# Shaping an antibody against a copper chaperone

The target is a copper chaperone from Oxalobacteraceae, or possibly one domain of it. The site spans several strands and adjoining loops, mixing small hydrophobic side chains with polar and charged ones.

Target sequence: MQTAVLNIEGMEDVACADKITELLRGIPGVSDAQVSLRDSIASVLLDASRVTPPMLARQLSAAGYPAAAREAAGGCCGGCCGG

Starting antibody Fv: VH: DVQLQESGPSLVKPSQTLSLTCSVTGDSISFGQWSWIRKFPGNRLEYMGFVLYTGSTYYNPSLKSRISITRDTSKNQYYLDLNSVTTEDTATYYCANGNLAYWGQGTLVTVSA VL: DIVLTQSPATLSVTPGNSVSLSCRASQSISRFLHWYQQKSHESPRLLIKYASKLLSGIPSRFSGSGSGTDFTLSINSVETEDFGMYFCQQNYGDPWTFGGGTKLEIK

Predicted complex (target, then binder):
Amino acid sequence: MQTAVLNIEGMEDVACADKITELLRGIPGVSDAQVSLRDSIASVLLDASRVTPPMLARQLSAAGYPAAAREAAGGCCGGCCGG
Amino acid sequence: DVQLQESGPSLVKPSQTLSLTCSVTGDSISFGQWSWIRKFPGNRLEYMGFVLYTGSTYYNPSLKSRISITRDTSKNQYYLDLNSVTTEDTATYYCANGNLAYWGQGTLVTVSA
Amino acid sequence: DIVLTQSPATLSVTPGNSVSLSCRASQSISRFLHWYQQKSHESPRLLIKYASKLLSGIPSRFSGSGSGTDFTLSINSVETEDFGMYFCQQNYGDPWTFGGGTKLEIK
């Protein structure tokens, strides 16, 4: 599993954030997506054999939300991030 | 409103590890992306990296083997460790949210023998 | 790395006059260019995101334009509180980078 971070232009309100969330979660290979309206960012957990960060950026851009993607490494799978 | 505040030592000796804490109030770090940035003497800014709510990280390649960004969601804090510092790491260090709209006040860290 | 080149390095202006600050990227970054103000002893303050979108609470005398490689921050009728450093920042490519800054100072 790989984490992609997308910087998104045009996420102006909650309705946009909800549309982006639904779009991302509906893409084959995406297992989780968190969209932050305040940060204008989406964090996406994906199966790299099925989808790539650039493909996510292209799909968002085609939907009217220009996006730039990059990869993040490491991290806790399954919510083990508290002390 | 979201507020961020850096804390840690203001003086670190060469070869030691620079360790800083960012305390976040008005929002939870169990959501979103949390960044570190530094400003060198002479007004040059460098994006250092981030930690996600999941613990996944991104590090600027220029810092790759020396930097670690971690978090403690129970304390609503995240941390910067920069190993093997030199005088060239002297800078004001800032924590900030994911889109860099909210910044801490900054803390000057001097690396000096 | 994507290099952001800001010009001029220093801009002297009399309050009430208008100015434009330039940021040029070494490759296309679409509209993923953001502008910050930093006054002495303060943290950077985000003014404009995605080339032209003014953040809530920022005076309307600030505006931004550009796409691709050439970007401009304009300040219509500069006020005394506007003096300080201005930085551009891109979040299109890896790593994110900042420009070298433009110092806006009283003439």

Every structure and effect on binding described here is computed, not measured. Antibody residues carry HC or LC, for heavy or light chain, and unprefixed residues belong to the target. Numbering runs sequentially along each chain. Each mutant is built on and compared with the template, the best design so far.

## Mutant 1

Problem: True or false: a mutant with HC T57→Y and LC N91→A would outperform the starting design.

Solution: True, it is predicted to bind better. In CDR-H2, the tyrosine keeps the backbone hydrogen bond to target A73 and also rests against A73 and G74. In CDR-L3, the alanine trades packing against N7 for a backbone hydrogen bond to it. Elsewhere, HC Q33 gains a hydrogen bond to R70. Either substitution could be responsible, and both enter the template.

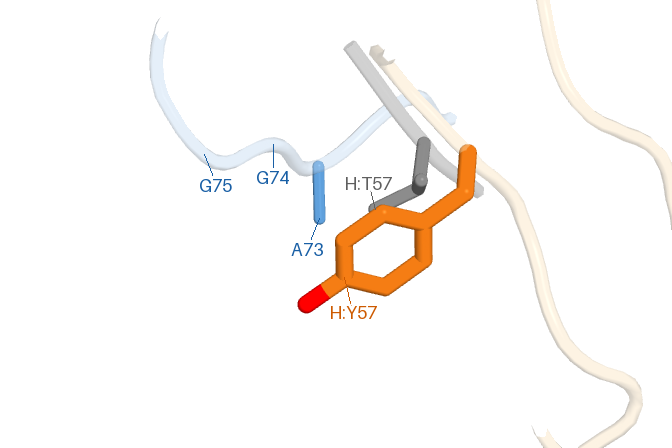
HC T57→Y is shown with the old side chain gray, the new one orange, and target A73, G74 and G75 blue. The close-ups each come from a single predicted structure, whose polar contacts are dashed; the discussion ignores those that don't recur across predictions.

## Mutant 2

Problem: Consider HC Y53→R. Does it raise, lower or preserve binding?

Solution: It lowers predicted binding. This CDR-H2 tyrosine hydrogen-bonds to Q34 and lies against Q34 and S43, whereas arginine only grazes Q34, G82 and G83. A flat ring probably covers these strand residues better than a flexible, charged chain. The tyrosine stays.

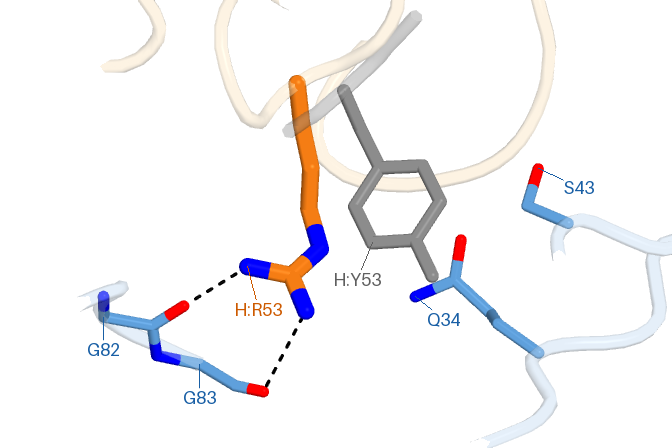
HC Y53→R is shown with target Q34, S43, G82 and G83.

## Mutant 3

Problem: Do HC T54→V and LC F32→A make a better or a worse binder?

Solution: A far worse one is predicted, with no reliable placement on the target. HC T54 has no steady contact, but LC F32, in CDR-L1, covers N7, P66, A67 and A68. Losing that ring is the likelier cause, though the pair cannot be separated. Neither is kept.

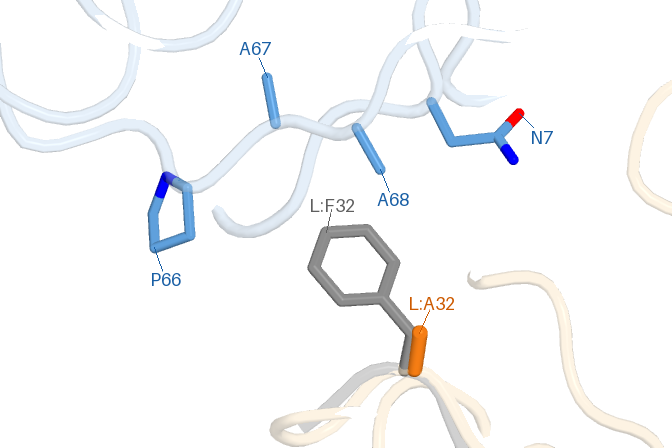
LC F32→A is shown with target N7, P66, A67 and A68.

## Mutant 4

Problem: Do HC D27→G, HC F31→L and LC F32→M improve this binder?

Solution: No, predicted binding is far worse, and the complex is uncertain. In CDR-H1, glycine cannot keep the salt bridge from HC D27 to R38, while HC F31 has only a faint contact to lose. Methionine removes the LC F32 ring. The blame may be shared, and the template stands.

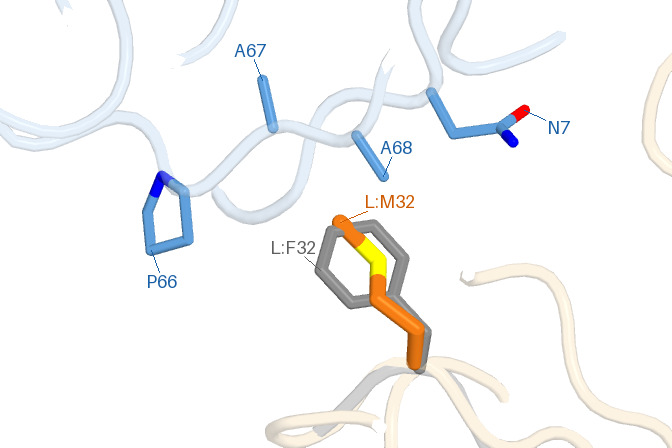
LC F32→M is shown with target N7, P66, A67 and A68.

## Mutant 5

Problem: Assess whether HC Y53→W damages binding.

Solution: It doesn't; predicted binding is about the same. Tryptophan keeps the hydrogen bond to Q34 and the packing against Q34 and S43, although HC Q33 loses its bond to R70. Either polar aromatic seems to serve here. The template retains tyrosine.

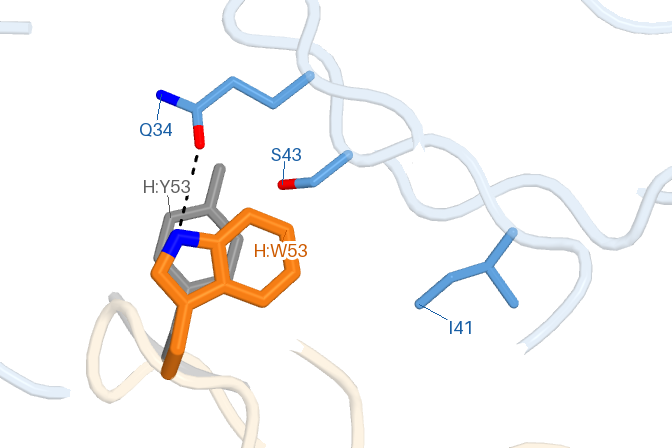
HC Y53→W is shown with target Q34, I41 and S43.

## Mutant 6

Problem: Say whether HC S28→R raises binding.

Solution: It doesn't; computed binding is flat. Neither residue at this CDR-H1 position makes steady contact with the target, so the added charge apparently finds no partner. Serine stays.

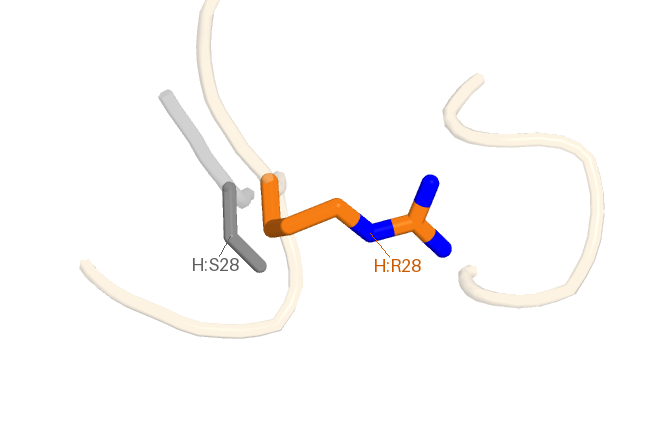
HC S28→R is shown with no target residue close enough to draw.

## Mutant 7

Problem: True or false: HC G98→A would outperform the template.

Solution: False, it is expected to underperform. In CDR-H3, glycine just brushes D39, while alanine presses against D39 and I41. However, HC Q33 loses its hydrogen bonds to D39 and R70, and HC W34 leaves R38. Even a methyl group seems to displace its neighbours, costing more than the new packing returns. Glycine stays.

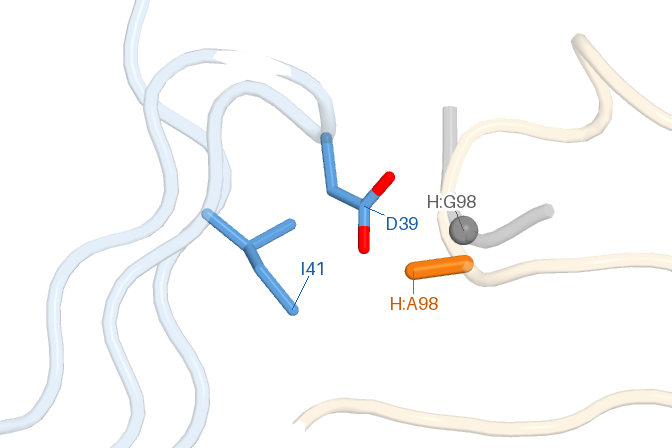
HC G98→A is shown with target D39 and I41.

## Mutant 8

Problem: Consider HC F31→Y with HC G98→W. Do they raise, lower or preserve binding?

Solution: They lower predicted binding greatly, leaving no dependable model of the complex. The original residues lightly touch R38 and D39, respectively. Tyrosine adds only a hydroxyl, whereas tryptophan puts a double ring where even alanine is unfavorable. Crowding there is plausible but unproven. Both are dropped.

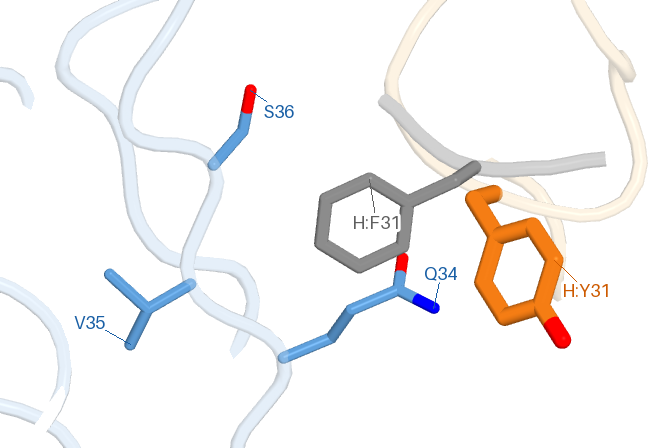
HC F31→Y is shown with target Q34, V35 and S36.

## Mutant 9

Problem: Would you judge HC Y102→P to give a better or a worse binder?

Solution: A worse one, by prediction. The tyrosine only skims R38, and proline makes no steady contact. Nearby, HC N97 loses its hydrogen bond to D39, and HC N99 switches from the backbone of R38 to that of D39. Proline's constrained backbone may reshape CDR-H3. It is not kept.

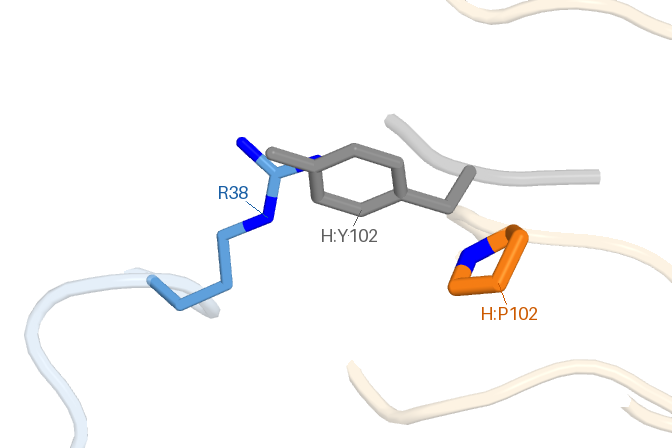
HC Y102→P is shown with target R38.

## Mutant 10

Problem: Do HC D27→W, HC Y58→K and LC Y50→K make this a better binder?

Solution: No, it is predicted to be far worse, with no trustworthy binding geometry. The substitutions remove an acid paired with R38, a ring against E71, and a CDR-L2 tyrosine that hydrogen-bonds to N7 and the I8 backbone. Lysines near E71 and E9 might look complementary, but their individual effects are unknown. The template stands.

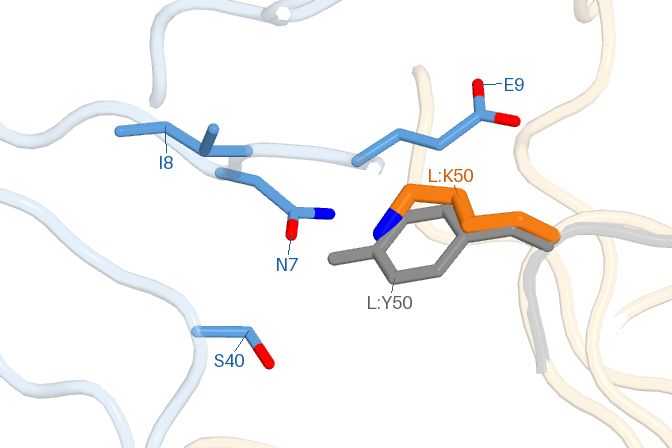
LC Y50→K, laid onto the template's pose, is shown with target N7, I8, E9 and S40.

## Mutant 11

Problem: Assess whether LC R31→K with LC W96→K damages binding.

Solution: It does; predicted binding suffers badly, and the antibody has no clear placement. Lysine could in principle preserve the LC R31 salt bridge to E9. Replacing LC W96, however, swaps a ring lying against R70 for a like charge, which seems the more harmful change. Neither is kept.

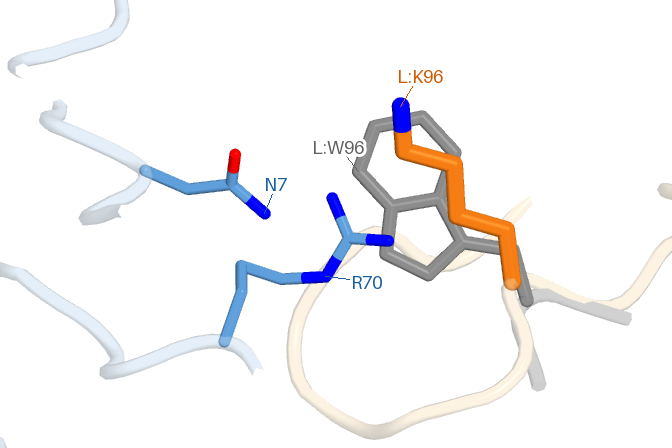
LC W96→K is shown with target N7 and R70.

## Mutant 12

Problem: Say whether LC D94→L raises binding.

Solution: It doesn't; predicted binding falls sharply, and no convincing complex emerges. This CDR-L3 aspartate forms a salt bridge with R70 and a hydrogen bond to the E71 backbone. Leucine's side chain can do neither. Those bonds apparently outweigh any repulsion from the nearby E71 carboxylate, and aspartate stays.

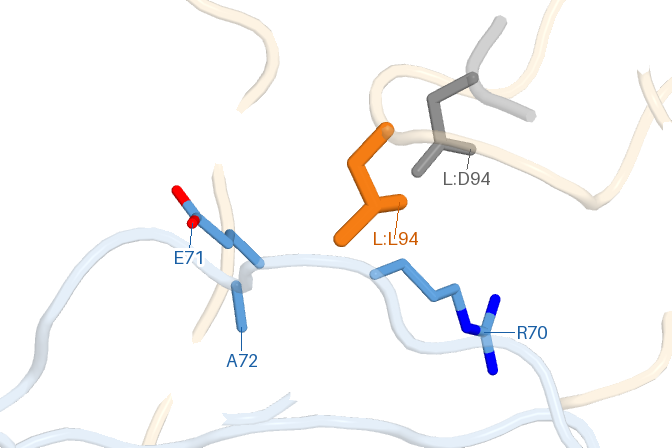
LC D94→L is shown with target R70, E71 and A72.

## Mutant 13

Problem: True or false: HC T54→D would outperform the template.

Solution: True, predicted binding improves. Threonine has no steady contact here in CDR-H2, whereas aspartate hydrogen-bonds to T3, whose hydroxyl suits a carboxylate partner. The backbones of HC G32 and HC G98 also gain bonds to Q34 and D39, while HC Q33 and HC Y53 lose theirs to R70 and Q34. The benefit may therefore be partly indirect. HC D54 joins the template.

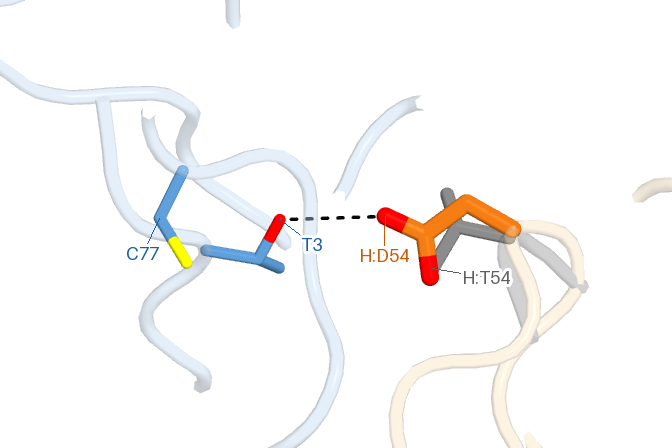
HC T54→D is shown with target T3 and C77.

## Mutant 14

Problem: Consider HC G32→I. Does it raise, lower or preserve binding?

Solution: It lowers predicted binding greatly. Isoleucine contacts Q34, S36 and I41 but gives up glycine's backbone hydrogen bond to Q34. HC Q33 also loses its backbone bond to D39, and HC W34 its contact with R38. In this template, the added bulk seems to push CDR-H1 off its partners. The mutant is set aside.

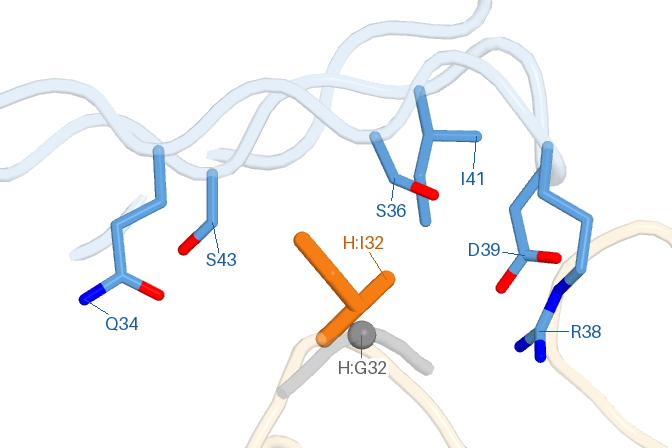
HC G32→I is shown with target Q34, S36, R38, D39, I41 and S43.

## Mutant 15

Problem: Do HC W34→Y, HC L52→K and HC S56→Y make a better or a worse binder?

Solution: A far worse one is predicted, too uncertain in structure to reveal new contacts. In the template, HC W34 meets R38, HC L52 sits against V5, and HC S56 hydrogen-bonds to the G75 backbone. A charge beside hydrophobic V5 is one plausible cause, and a bulky ring replacing serine is another. None is kept.

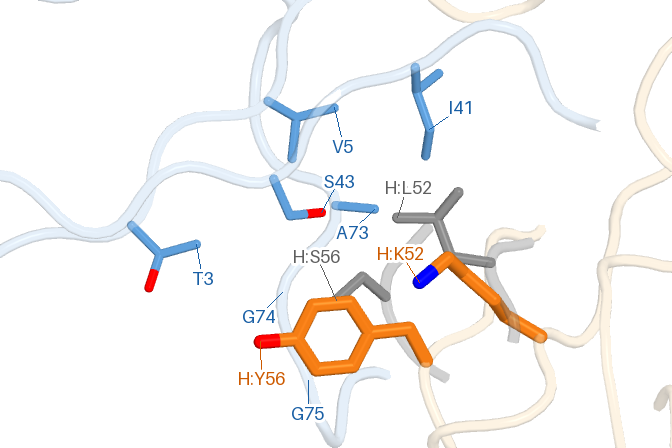
HC S56→Y and HC L52→K are shown with target T3, V5, I41, S43 and A73 to G75.

## Mutant 16

Problem: Do HC N97→A, LC Y92→L and LC D94→R improve this binder?

Solution: No, expected binding is far worse, and the arrangement is unresolved. Alanine cannot reproduce the HC N97 hydrogen bond to D39, and arginine replaces an acidic partner of R70 with a like charge. LC Y92 only grazes A68 and A69. Mutant 12 suggests that losing LC D94 could suffice. The template stands.

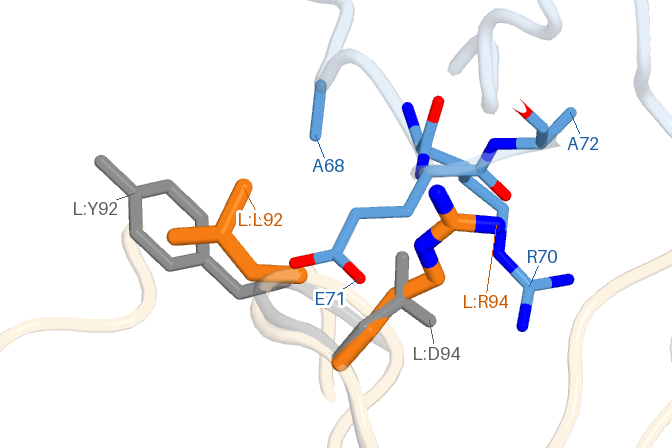
LC D94→R and LC Y92→L, laid onto the template's pose, are shown with target A68, R70, E71 and A72.

## Mutant 17

Problem: Assess whether HC Q33→E with LC Y50→G damages binding.

Solution: It doesn't; predicted binding improves. In CDR-H1, glutamate keeps the backbone bond to D39 and adds a salt bridge to R70, which also gains a hydrogen bond from HC Y47. Glycine surrenders the tyrosine's contacts with N7, I8 and S40, and only brushes E9. The new charge pair may outweigh that loss, or removing the ring may itself help. Both enter the template.

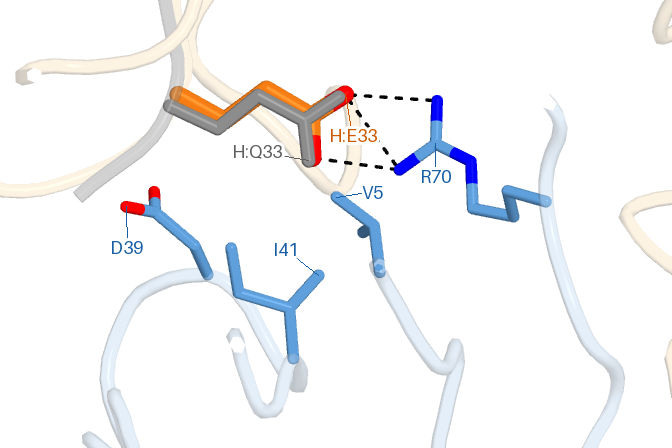
HC Q33→E is shown with target V5, D39, I41 and R70.

## Mutant 18

Problem: Say whether HC G32→I, HC S56→T and LC Y92→G together raise binding.

Solution: They do, by prediction. Isoleucine nestles against S36 and I41 and makes a backbone hydrogen bond to D39. Threonine turns serine's loose contacts into packing against T3, while LC G92, like the tyrosine before it, hardly engages the target. HC D1 and HC D27 gain bonds to R38, though HC Y53 loses contacts with Q34 and S43.

Why does this differ from mutant 14? The current template already lacks the bond from HC G32 to Q34, so isoleucine may cost less, or the accompanying substitutions may help accommodate it. All three are kept, with no separate credit.

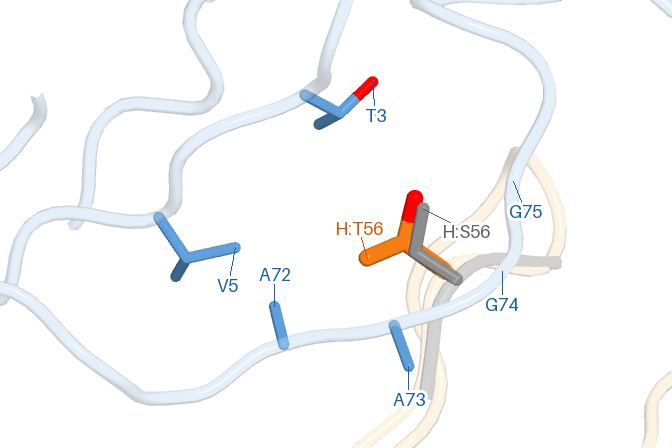
HC S56→T is shown with target T3, V5 and A72 to G75.

## What this target wants

Mutant 18 is the best design overall, predicted to bind far better than the start. It carries HC G32→I, HC Q33→E, HC T54→D, HC S56→T, HC T57→Y, LC Y50→G, LC N91→A and LC Y92→G.

Final sequence: VH: DVQLQESGPSLVKPSQTLSLTCSVTGDSISFIEWSWIRKFPGNRLEYMGFVLYDGTYYYNPSLKSRISITRDTSKNQYYLDLNSVTTEDTATYYCANGNLAYWGQGTLVTVSA VL: DIVLTQSPATLSVTPGNSVSLSCRASQSISRFLHWYQQKSHESPRLLIKGASKLLSGIPSRFSGSGSGTDFTLSINSVETEDFGMYFCQQAGGDPWTFGGGTKLEIK

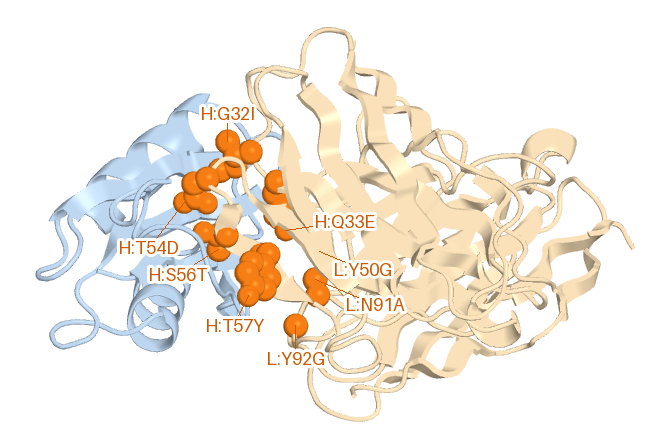
The final complex is shown with the target pale blue, the binder pale orange, and side chains that differ from the start as orange spheres.

The predictions favor acids and aromatic rings around the target's arginines. R70 pairs with HC E33 and LC D94 and lies against HC F50 and LC W96. R38 pairs with HC D1 and HC D27 and meets HC F31. Beside it, D39 takes hydrogen bonds from HC N97 and the backbones of HC I32, HC E33 and HC G98.

Elsewhere, the favored design offers hydrophobic HC L52 to V5, aromatic LC F32 to the stretch from P66 to A68, and HC Y57 to A73 and G74. Near T3, aspartate is preferred at HC position 54, although its hydrogen bond does not persist in the final model.

The predictions most directly discourage removing the acid of LC D94, enlarging HC G98, and placing proline at HC position 102 or arginine at HC position 53. Combined mutants also caution against positive charges facing R70 or V5. Extra packing appears worthwhile when the surrounding hydrogen bonds survive, so a bulky residue such as HC I32 has to be judged together with its neighbours.